# Recognising the helices and loops of a DUF3293 protein

A surface that mixes hydrophobic side chains, charges and exposed backbone poses a problem of matching: a partner must cover the nonpolar parts without stranding the polar ones. The site in this case, on a DUF3293 domain-containing protein from Alcaligenaceae, combined helices, loops and short stretches of strand. The binder was a 70-residue minibinder. Nothing here was measured; every structure and outcome is a computed prediction.

Target sequence: MSSCCAPHCCSCHEPLPRRLMRVSAMIDARLLQAYRETDYVVIPGMASGVDGRFTLRIGVASPLLANLYRRHNAVCAAFVTAFNPHSRRVTAACNQAAQARLRAWMRRRGYTCLEGVGRHPSGAWPGEPSLLVLAMPRAVAQQVARDYGQNAIVWCDRDAVPRLVFADEA

Starting binder, the initial lead: SPGITEEELEELVERLMEKQGGIYMDFFIYVVYQLIKENMEMARETDDPEEREELEAIIRELAGQLRALE

Computed backbone of the complex, before any changes:
């Protein structure tokens, strides 16, 4: 059984032992629910008195994202981060440097990026600084995730419906 | 036996949260922690020895998932 995109996921060629499959399925179901409950907050600008901030949620169409597409002539978007690569806590300086490299890479490639943060509405987990990147194809977003040691990203097609996409997902 | 006490579980999760980071791993640790707590409660409440042993086996597997992260 080859390695896959998530530490607990062994969805490769060989089936897991029966007990591990059951526990893995229990974990997968709850993990998916946690992602559906996550707020992916987009911060489009510094306009005072204008509500530019909006929230994306997995599986829920975003009229505000669709408006952003039109303003920027985009048909898709990715919500990505360079923070905590390989799911390890690193220093704030390391995280900031990785995020700065990600921003620079996006700018060199001509992508429009907005600041964002992924957080749980309950406040149960720390928020994670992120970027909303307009017009980034899914395969490119997955490669960015792999390059920055991320297990998954959020990707939105022209329907402006955010979807959870694992880095190694076909 | 479930192979872990509630006190040991709380200490293990605290250590993991100090070491691990990122939304994915934060969710993974919390999810597994919740599942352990739920199965512990069910194991305490059941009168059926076969059910209790199955719940304890699930707890052992889940605790193993957390211990593997240390």
């Amino acid at each position: 059984m080859s390695s896959c995109c998530a530490p607990h996921c062994c969805s490769c060629h060989e089936p897991l032992p029966r007990r591990l499959m059951r526990v893995s399925a229990m974990i997968d179901a709850r993990l998916l629910q946690a992602y559906r409950e996550t707020d992916y907050v987009v911060i489009p600008g510094m306009a005072s008195g204008v509500d530019g901030r909006f929230t994306l949620r997995i599986g829920v169409a975003s009229p505000l994202l669709a408006n952003l597409y039109r303003r920027h002539n985009a048909v898709c978007a990715a919500f990505v981060t360079a923070f905590n690569p390989h799911s390890r806590r690193v220093t704030a300086a390391c995280n900031q440097a990785a995020q700065a490299r990600l921003r620079a890479w996006m700018r060199r490639r001509g992508y429009t990026c907005l600041e964002g943060v992924g957080r749980h509405p309950s406040g149960a987990w720390p928020g994670e600084p992120s970027l909303l990147v307009l017009a980034m194809p899914r395969a490119v977003a997955q490669q960015v995730a792999r390059d920055y040691g991320q297990n998954a990203i959020v990707w939105c097609d022209r329907d402006a419906v955010p979807r959870l996409v694992f880095a190694d997902e076909a | 036996s479930p192979g872990i006490t509630e006190e040991e579980l709380e200490e293990l999760v605290e250590r993991l949260m100090e070491k691990q980071g990122g939304i994915y791993m934060d969710f993974f640790i919390y999810v597994v922690y919740q599942l352990i707590k739920e199965n512990m409660e069910m194991a305490r409440e059941t009168d059926d020895p076969e059910e209790r042993e199955e719940l304890e086996a699930i707890i052992r597997e889940l605790a193993g998932q957390l211990r593997a992260l240390e």

In the starting model, the binder's second helix lay against target residues I27, Y35 and W125, the preceding loop hydrogen-bonded to target S87 and R89, and the third helix faced target R19 to I27. Mutated positions always refer to the binder.

## 1. Positions 19, 28, 30 and 54

The first mutant combined K to F at position 19, F to Y at 28, Y to R at 30 and E to V at 54, and was predicted to be neutral. Binder Y28 added contact with target L31, while position 30 left target W125 and position 54 exchanged its salt bridge to target R22 for packing on R19. Gains and losses may have cancelled. The starting design remained the current lead.

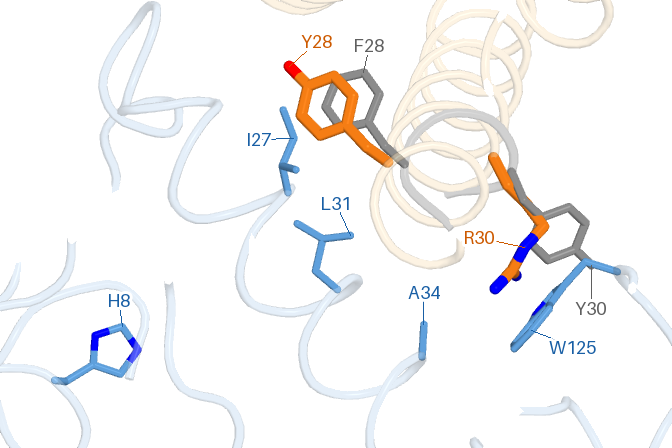
F to Y at position 28 and Y to R at 30 near target I27, L31 and W125, with old side chains gray, new ones orange and target residues blue. These views use one predicted model apiece and draw its polar contacts as dashes; a bond that most other predictions lack is treated as absent in the text.

## 2. Positions 20 and 23

Q to Y at position 20, with I to L at 23, was predicted to be beneficial. In the binder's loop, Y20 kept the backbone hydrogen bond to target R89 and added packing on R88, plausibly because a flat ring suits arginine's long side chain. Binder L23 touched target G118 and E128 as isoleucine had. Both mutations entered the current lead.

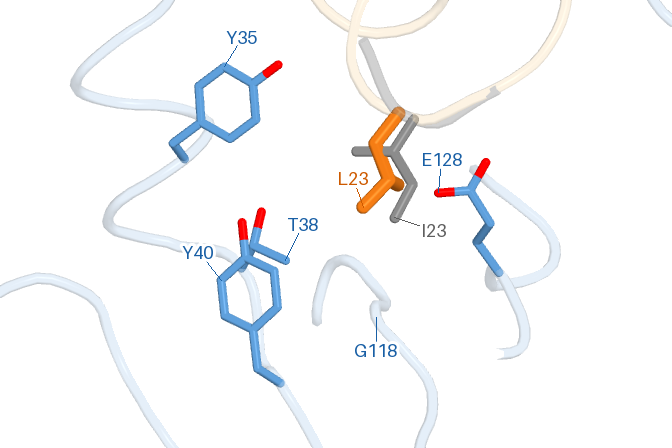
I to L at position 23, with target Y35, T38, Y40, G118 and E128.

## 3. Positions 24 and 38

Y to H at position 24 and E to Q at 38 brought a large predicted loss. Binder H24 gained a hydrogen bond to target Y35, while the salt bridge from position 38 to target R30 became a hydrogen bond. Losing that charge pair may have been costly, but the two second-helix mutations were not separated. Neither was kept.

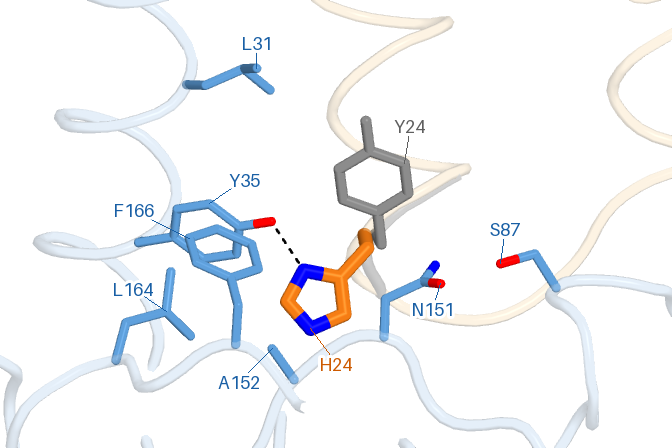
Y to H at position 24, with target Y35, N151 and F166.

## 4. Positions 26, 27 and 39

With D to F at position 26, F to L at 27 and N to F at 39, the modelled interface improved. Where aspartate had met only target W125, binder F26 covered H120, A124 and W125, a patch that seemed better suited to a ring than a charge. Binder L27 gave up W125 but kept target A34, Y35 and H120. Binder F39 packed on target M26, and binder L23 now reached target Y35, T38 and Y40. This mutant became the current lead.

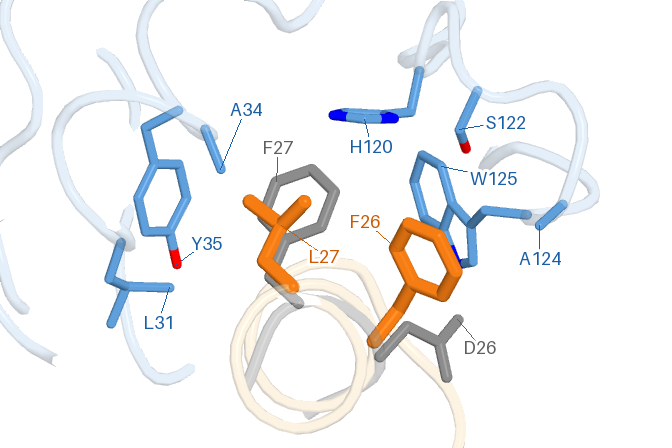
D to F at position 26 and F to L at 27, with target A34, Y35, H120, A124 and W125.

## 5. Positions 22 and 24

A mutant carrying G to M at position 22 and Y to F at 24 ranked far worse and was discarded. Binder M22 gained contacts with target S87, Q150 and N151, whereas binder F24 lost N151 and picked up L31. Removing the hydroxyl beside a polar target residue, or crowding the binder's glycine loop, may have outweighed the new contacts.

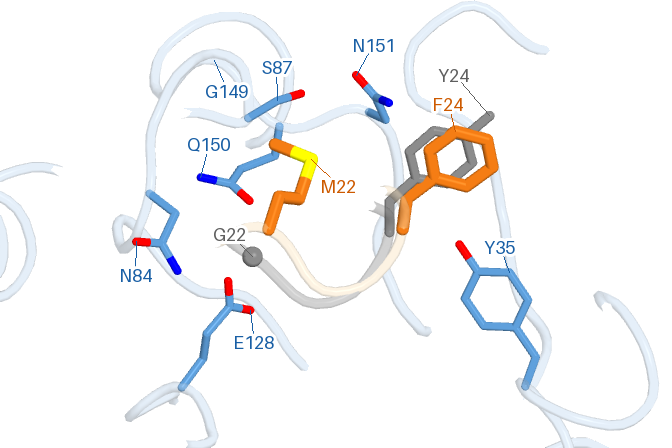
G to M at position 22 and Y to F at 24, with target Y35, S87, Q150 and N151.

## 6. Positions 24, 61 and 62

Y to I at position 24, E to R at 61 and L to F at 62 were together predicted to be severely damaging. Binder I24 touched target Y35 but not N151, and binder R61 brought a positive charge near target R19, a likely repulsion. Binder F62 extended its packing to target M26, but the current lead stood.

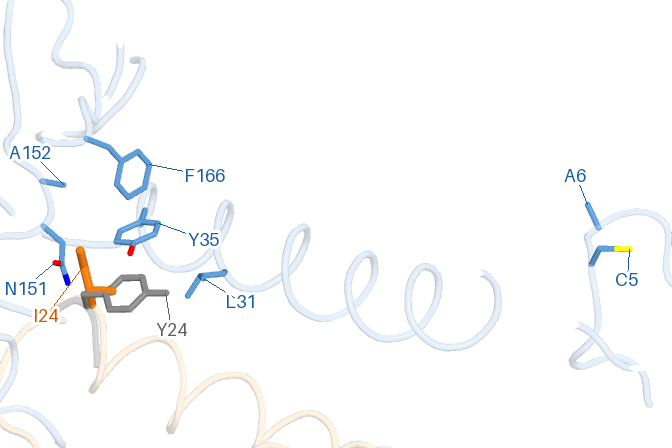
Y to I at position 24, with target L31, Y35 and N151.

## 7. Positions 19, 20, 27 and 62

Combining K to L at position 19, Y to W at 20, L to E at 27 and L to F at 62 made the modelled interface deteriorate sharply. Binder E27 hydrogen-bonded to target T38 but lost H120 and set a carboxylate against A34 and Y35, where shedding water was probably expensive. Binder L19 and W20 found no new partners, and F62 again reached target M26. None was retained.

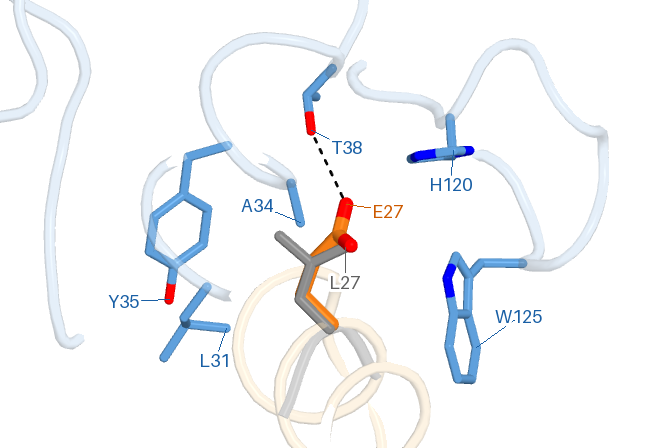
L to E at position 27, with target A34, Y35, T38 and H120.

## 8. Positions 23 and 26

Two reversions, L to I at position 23 and F to D at 26, were predicted to be deleterious. Binder I23 traded target Y35, T38, Y40 and W125 for G118 and E128, while binder D26 kept only W125. This supported leucine and phenylalanine as a pair, without dividing the credit, and both stayed.

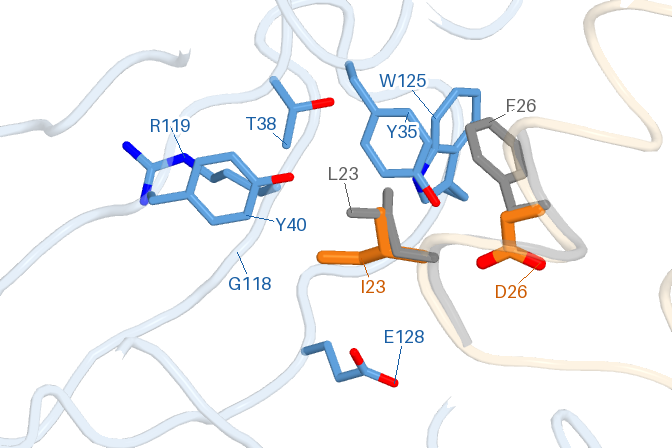
L to I at position 23 and F to D at 26, with target Y35, Y40, G118, W125 and E128.

## 9. Positions 24 and 26

The predicted loss was large for Y to K at position 24 with F to A at 26. Binder K24 left target Y35 and N151 for F166, and binder A26 was too short to cover target H120 and A124. Removing both rings probably left the centre of the interface poorly filled. The current lead was unchanged.

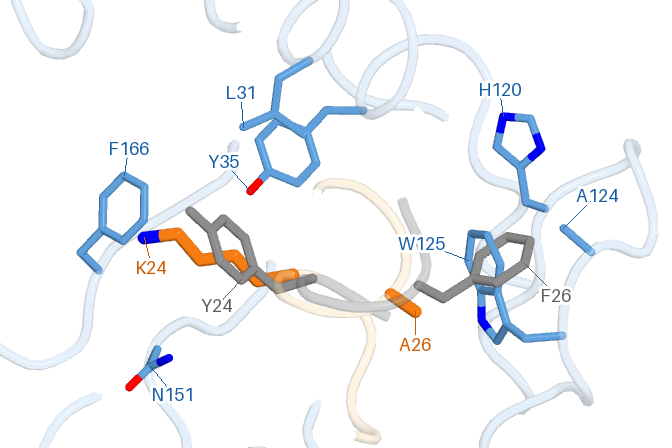
Y to K at position 24 and F to A at 26, with target Y35, H120, W125 and F166.

## 10. Positions 24, 28 and 31

Y to G at position 24, F to L at 28 and V to R at 31 ranked far worse and were dropped. Binder G24 only grazed target Y35, and binder L28 scarcely reached target I27. Binder R31 formed a salt bridge with target E37, apparently too little to offset the lost packing and glycine's tendency to loosen a helix.

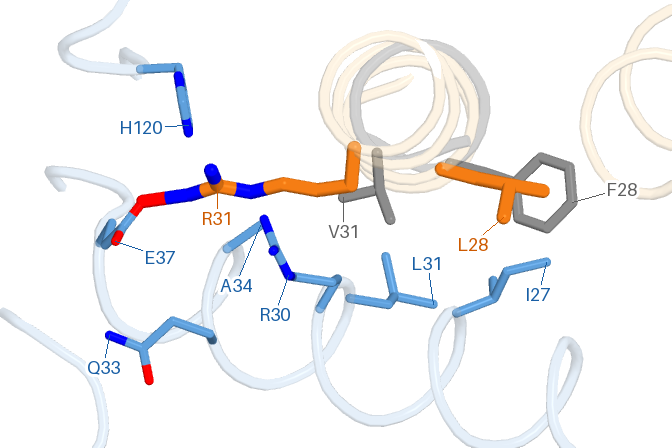
F to L at position 28 and V to R at 31, with target I27, R30, A34 and E37.

## 11. Positions 18 and 62

E to D at position 18 and L to Q at 62 were predicted to be tolerated, with no clear change. Binder D18 made a backbone hydrogen bond to target R89, and binder Q62 kept target V23 but lost I27. That third-helix contact may have mattered little, or new hydrogen bonds from the binder's loop may have compensated. The current lead was retained.

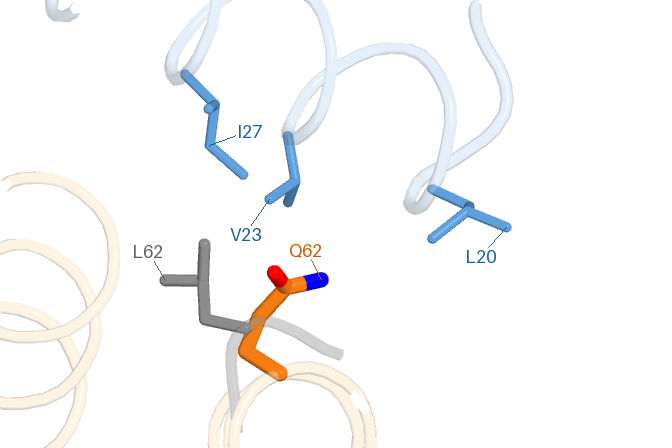
L to Q at position 62, with target L20, V23 and I27.

## 12. Positions 24, 38, 57 and 61

Y to W at position 24, E to D at 38, A to K at 57 and E to P at 61 were predicted to be strongly deleterious. The contacts explained little: binder W24 still met target Y35 and N151, D38 still paired with target R30, and K57 had no lasting partner. Binder P61 lost target L20 and may have distorted the third helix. The mutant was set aside.

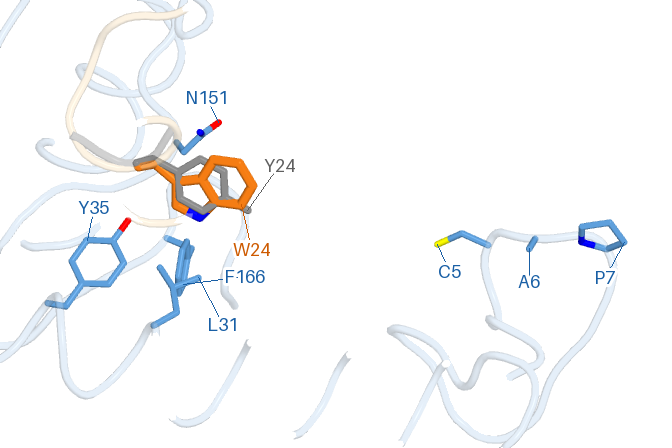
Y to W at position 24, with target Y35, N151 and F166.

## 13. Positions 24, 30, 58 and 64

Y to H at position 24, Y to F at 30, I to D at 58 and G to Q at 64 were predicted to be advantageous. Binder D58 formed salt bridges with target R19 and R22, and binder E54 also paired with R19, a plausible source of the gain. Binder H24 hydrogen-bonded to target Y35 while keeping N151. Binder F30 stayed on target H120 and S122, and Q64 made no persistent contact.

All four entered the current lead. Histidine had also appeared in mutant 3, so that loss probably reflected the mutation at 38 or the different surrounding residues.

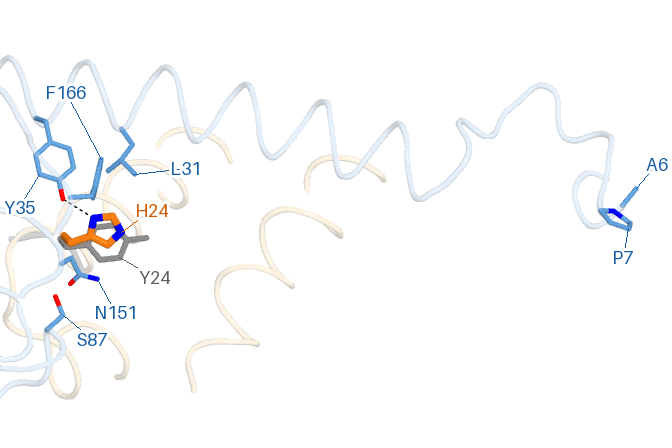
Y to H at position 24, with target L31, Y35, S87 and N151.

## 14. Positions 20, 26 and 30

The modelled interface deteriorated with Y to T at position 20, F to Y at 26 and F to Y at 30. Binder T20 lost packing on target S87 and R88. Binder Y26 hydrogen-bonded to target R89 but left H120 and A124, and binder Y30 shifted from target H120 and S122 to W125. Uncovering H120 may have contributed. These mutations went no further.

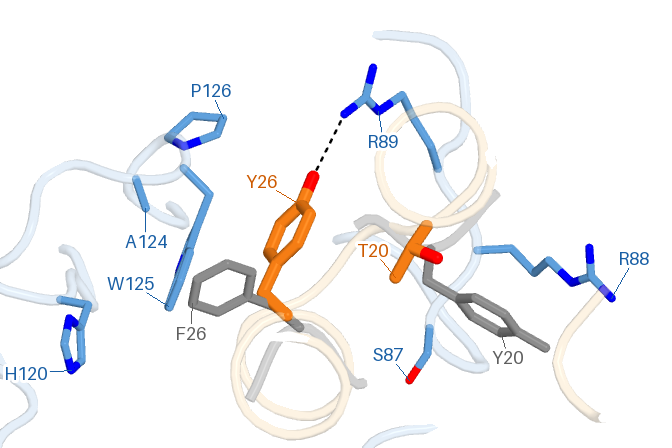
Y to T at position 20 and F to Y at 26, with target R88, R89, H120 and W125.

## 15. Positions 27, 35 and 54

L to M at position 27, L to F at 35 and E to D at 54 produced a large predicted loss. Binder M27 no longer touched target Y35, and the shorter D54 lost the salt bridge to target R19. Binder F35 kept leucine's partners, so the contacts revealed nothing about its share. The current lead stayed in place.

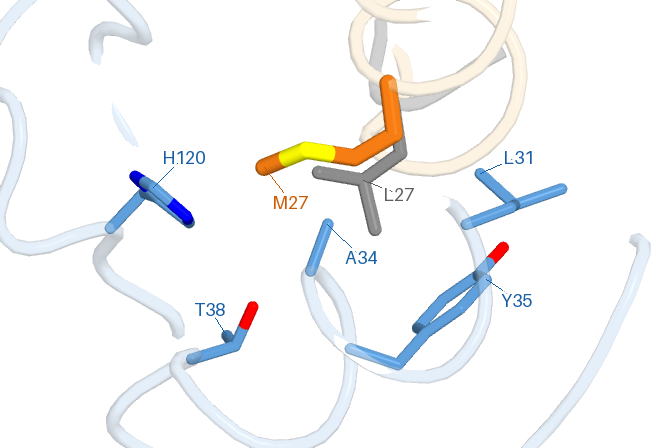
L to M at position 27, with target A34, Y35 and H120.

## 16. Positions 18, 27, 35 and 38

E to P at position 18, L to M at 27, L to N at 35 and E to V at 38 also ranked far worse and were rejected. Binder M27 held only target A34, polar N35 gave up most packing on target M26, I27 and R30, and V38 could not pair with R30. The second helix thus seemed to lose its hold at several points, although binder P18 kept its backbone bond to target R89.

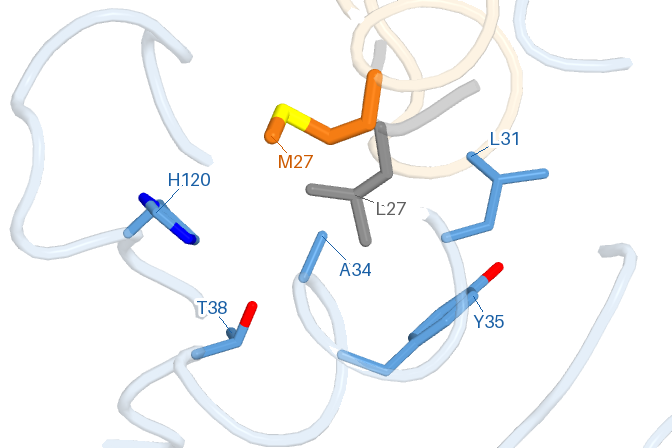
L to M at position 27, with target L31, A34, Y35 and H120.

## 17. Positions 19, 21 and 22

K to Y at position 19, G to K at 21 and G to Y at 22 were predicted to be highly damaging. Backbone hydrogen bonds from the binder to target N84, S87 and R89 were lost. Glycine permits backbone angles that other residues resist, so the loop probably could not hold its shape. The glycines were kept, as was binder K19.

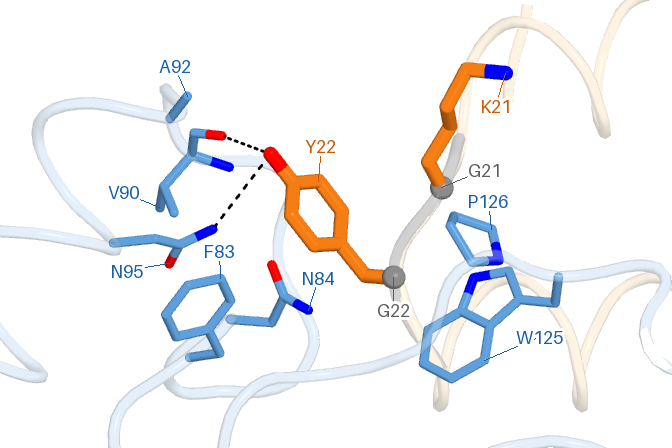
G to K at position 21 and G to Y at 22, with target N84 and W125 and the old binder laid onto the new pose.

## 18. Positions 19, 35 and 61

K to V at position 19, L to Y at 35 and E to R at 61 gave a predicted loss. Binder V19 removed a like charge near target R88, but also the packing there. Binder Y35 hydrogen-bonded to the backbone of target M26 while losing I27, and binder R61 withdrew from target V23. The lost packing apparently counted for more, and the current lead remained.

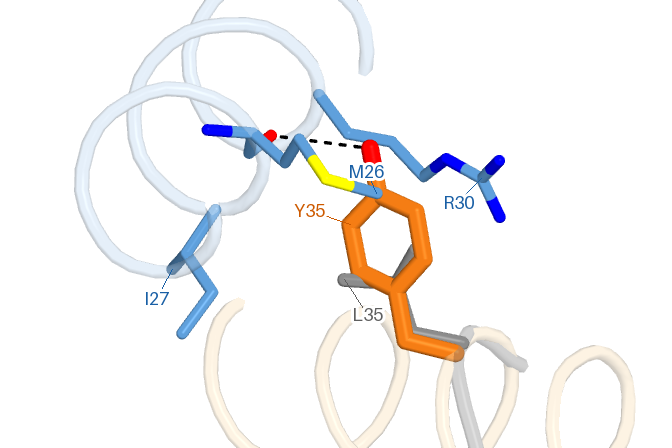
L to Y at position 35, with target M26, I27 and R30.

## What the predictions favored

The best design was mutant 13, which also carried the mutations of mutants 2 and 4. It ranked far better than the start, and its interface was predicted with confidence.

Final binder: SPGITEEELEELVERLMEKYGGLHMFLFIFVVYQLIKEFMEMARETDDPEEREELEADIRELAQQLRALE

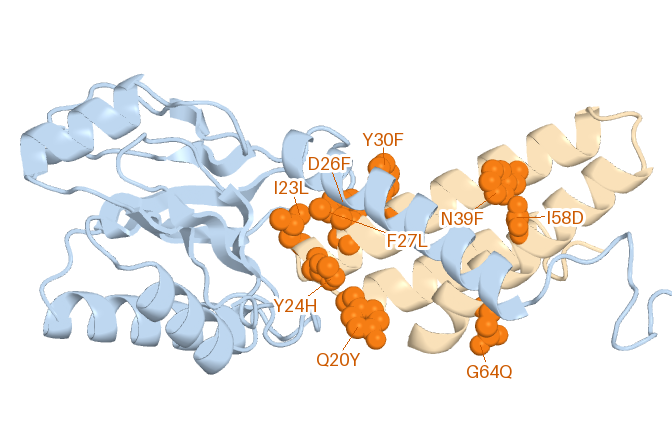
The final complex, with the target pale blue, the binder pale orange and side chains that differ from the start as orange spheres.

Because mutations came in groups, each preference is an inference. The predictions favored a largely hydrophobic second helix: leucines at binder positions 23 and 27 against target Y35, phenylalanine at 26 over target H120, A124 and W125, and leucine at 35 with phenylalanine at 39 near target M26. Position 24 accepted tyrosine or, in one setting, histidine, both rings with a polar group beside target Y35 and N151.

Around this core, they favored tyrosine at binder position 20 against target R88, glycines at 21 and 22 for backbone pairing with the target's loop, and acidic side chains at 38, 54 and 58 facing target R30, R19 and R22. Changes that accompanied predicted losses, and so appeared best avoided, included other residues at 24, replacement of either loop glycine, glutamate or methionine at 27, arginine or proline at 61, and new polar contacts gained at the expense of central packing.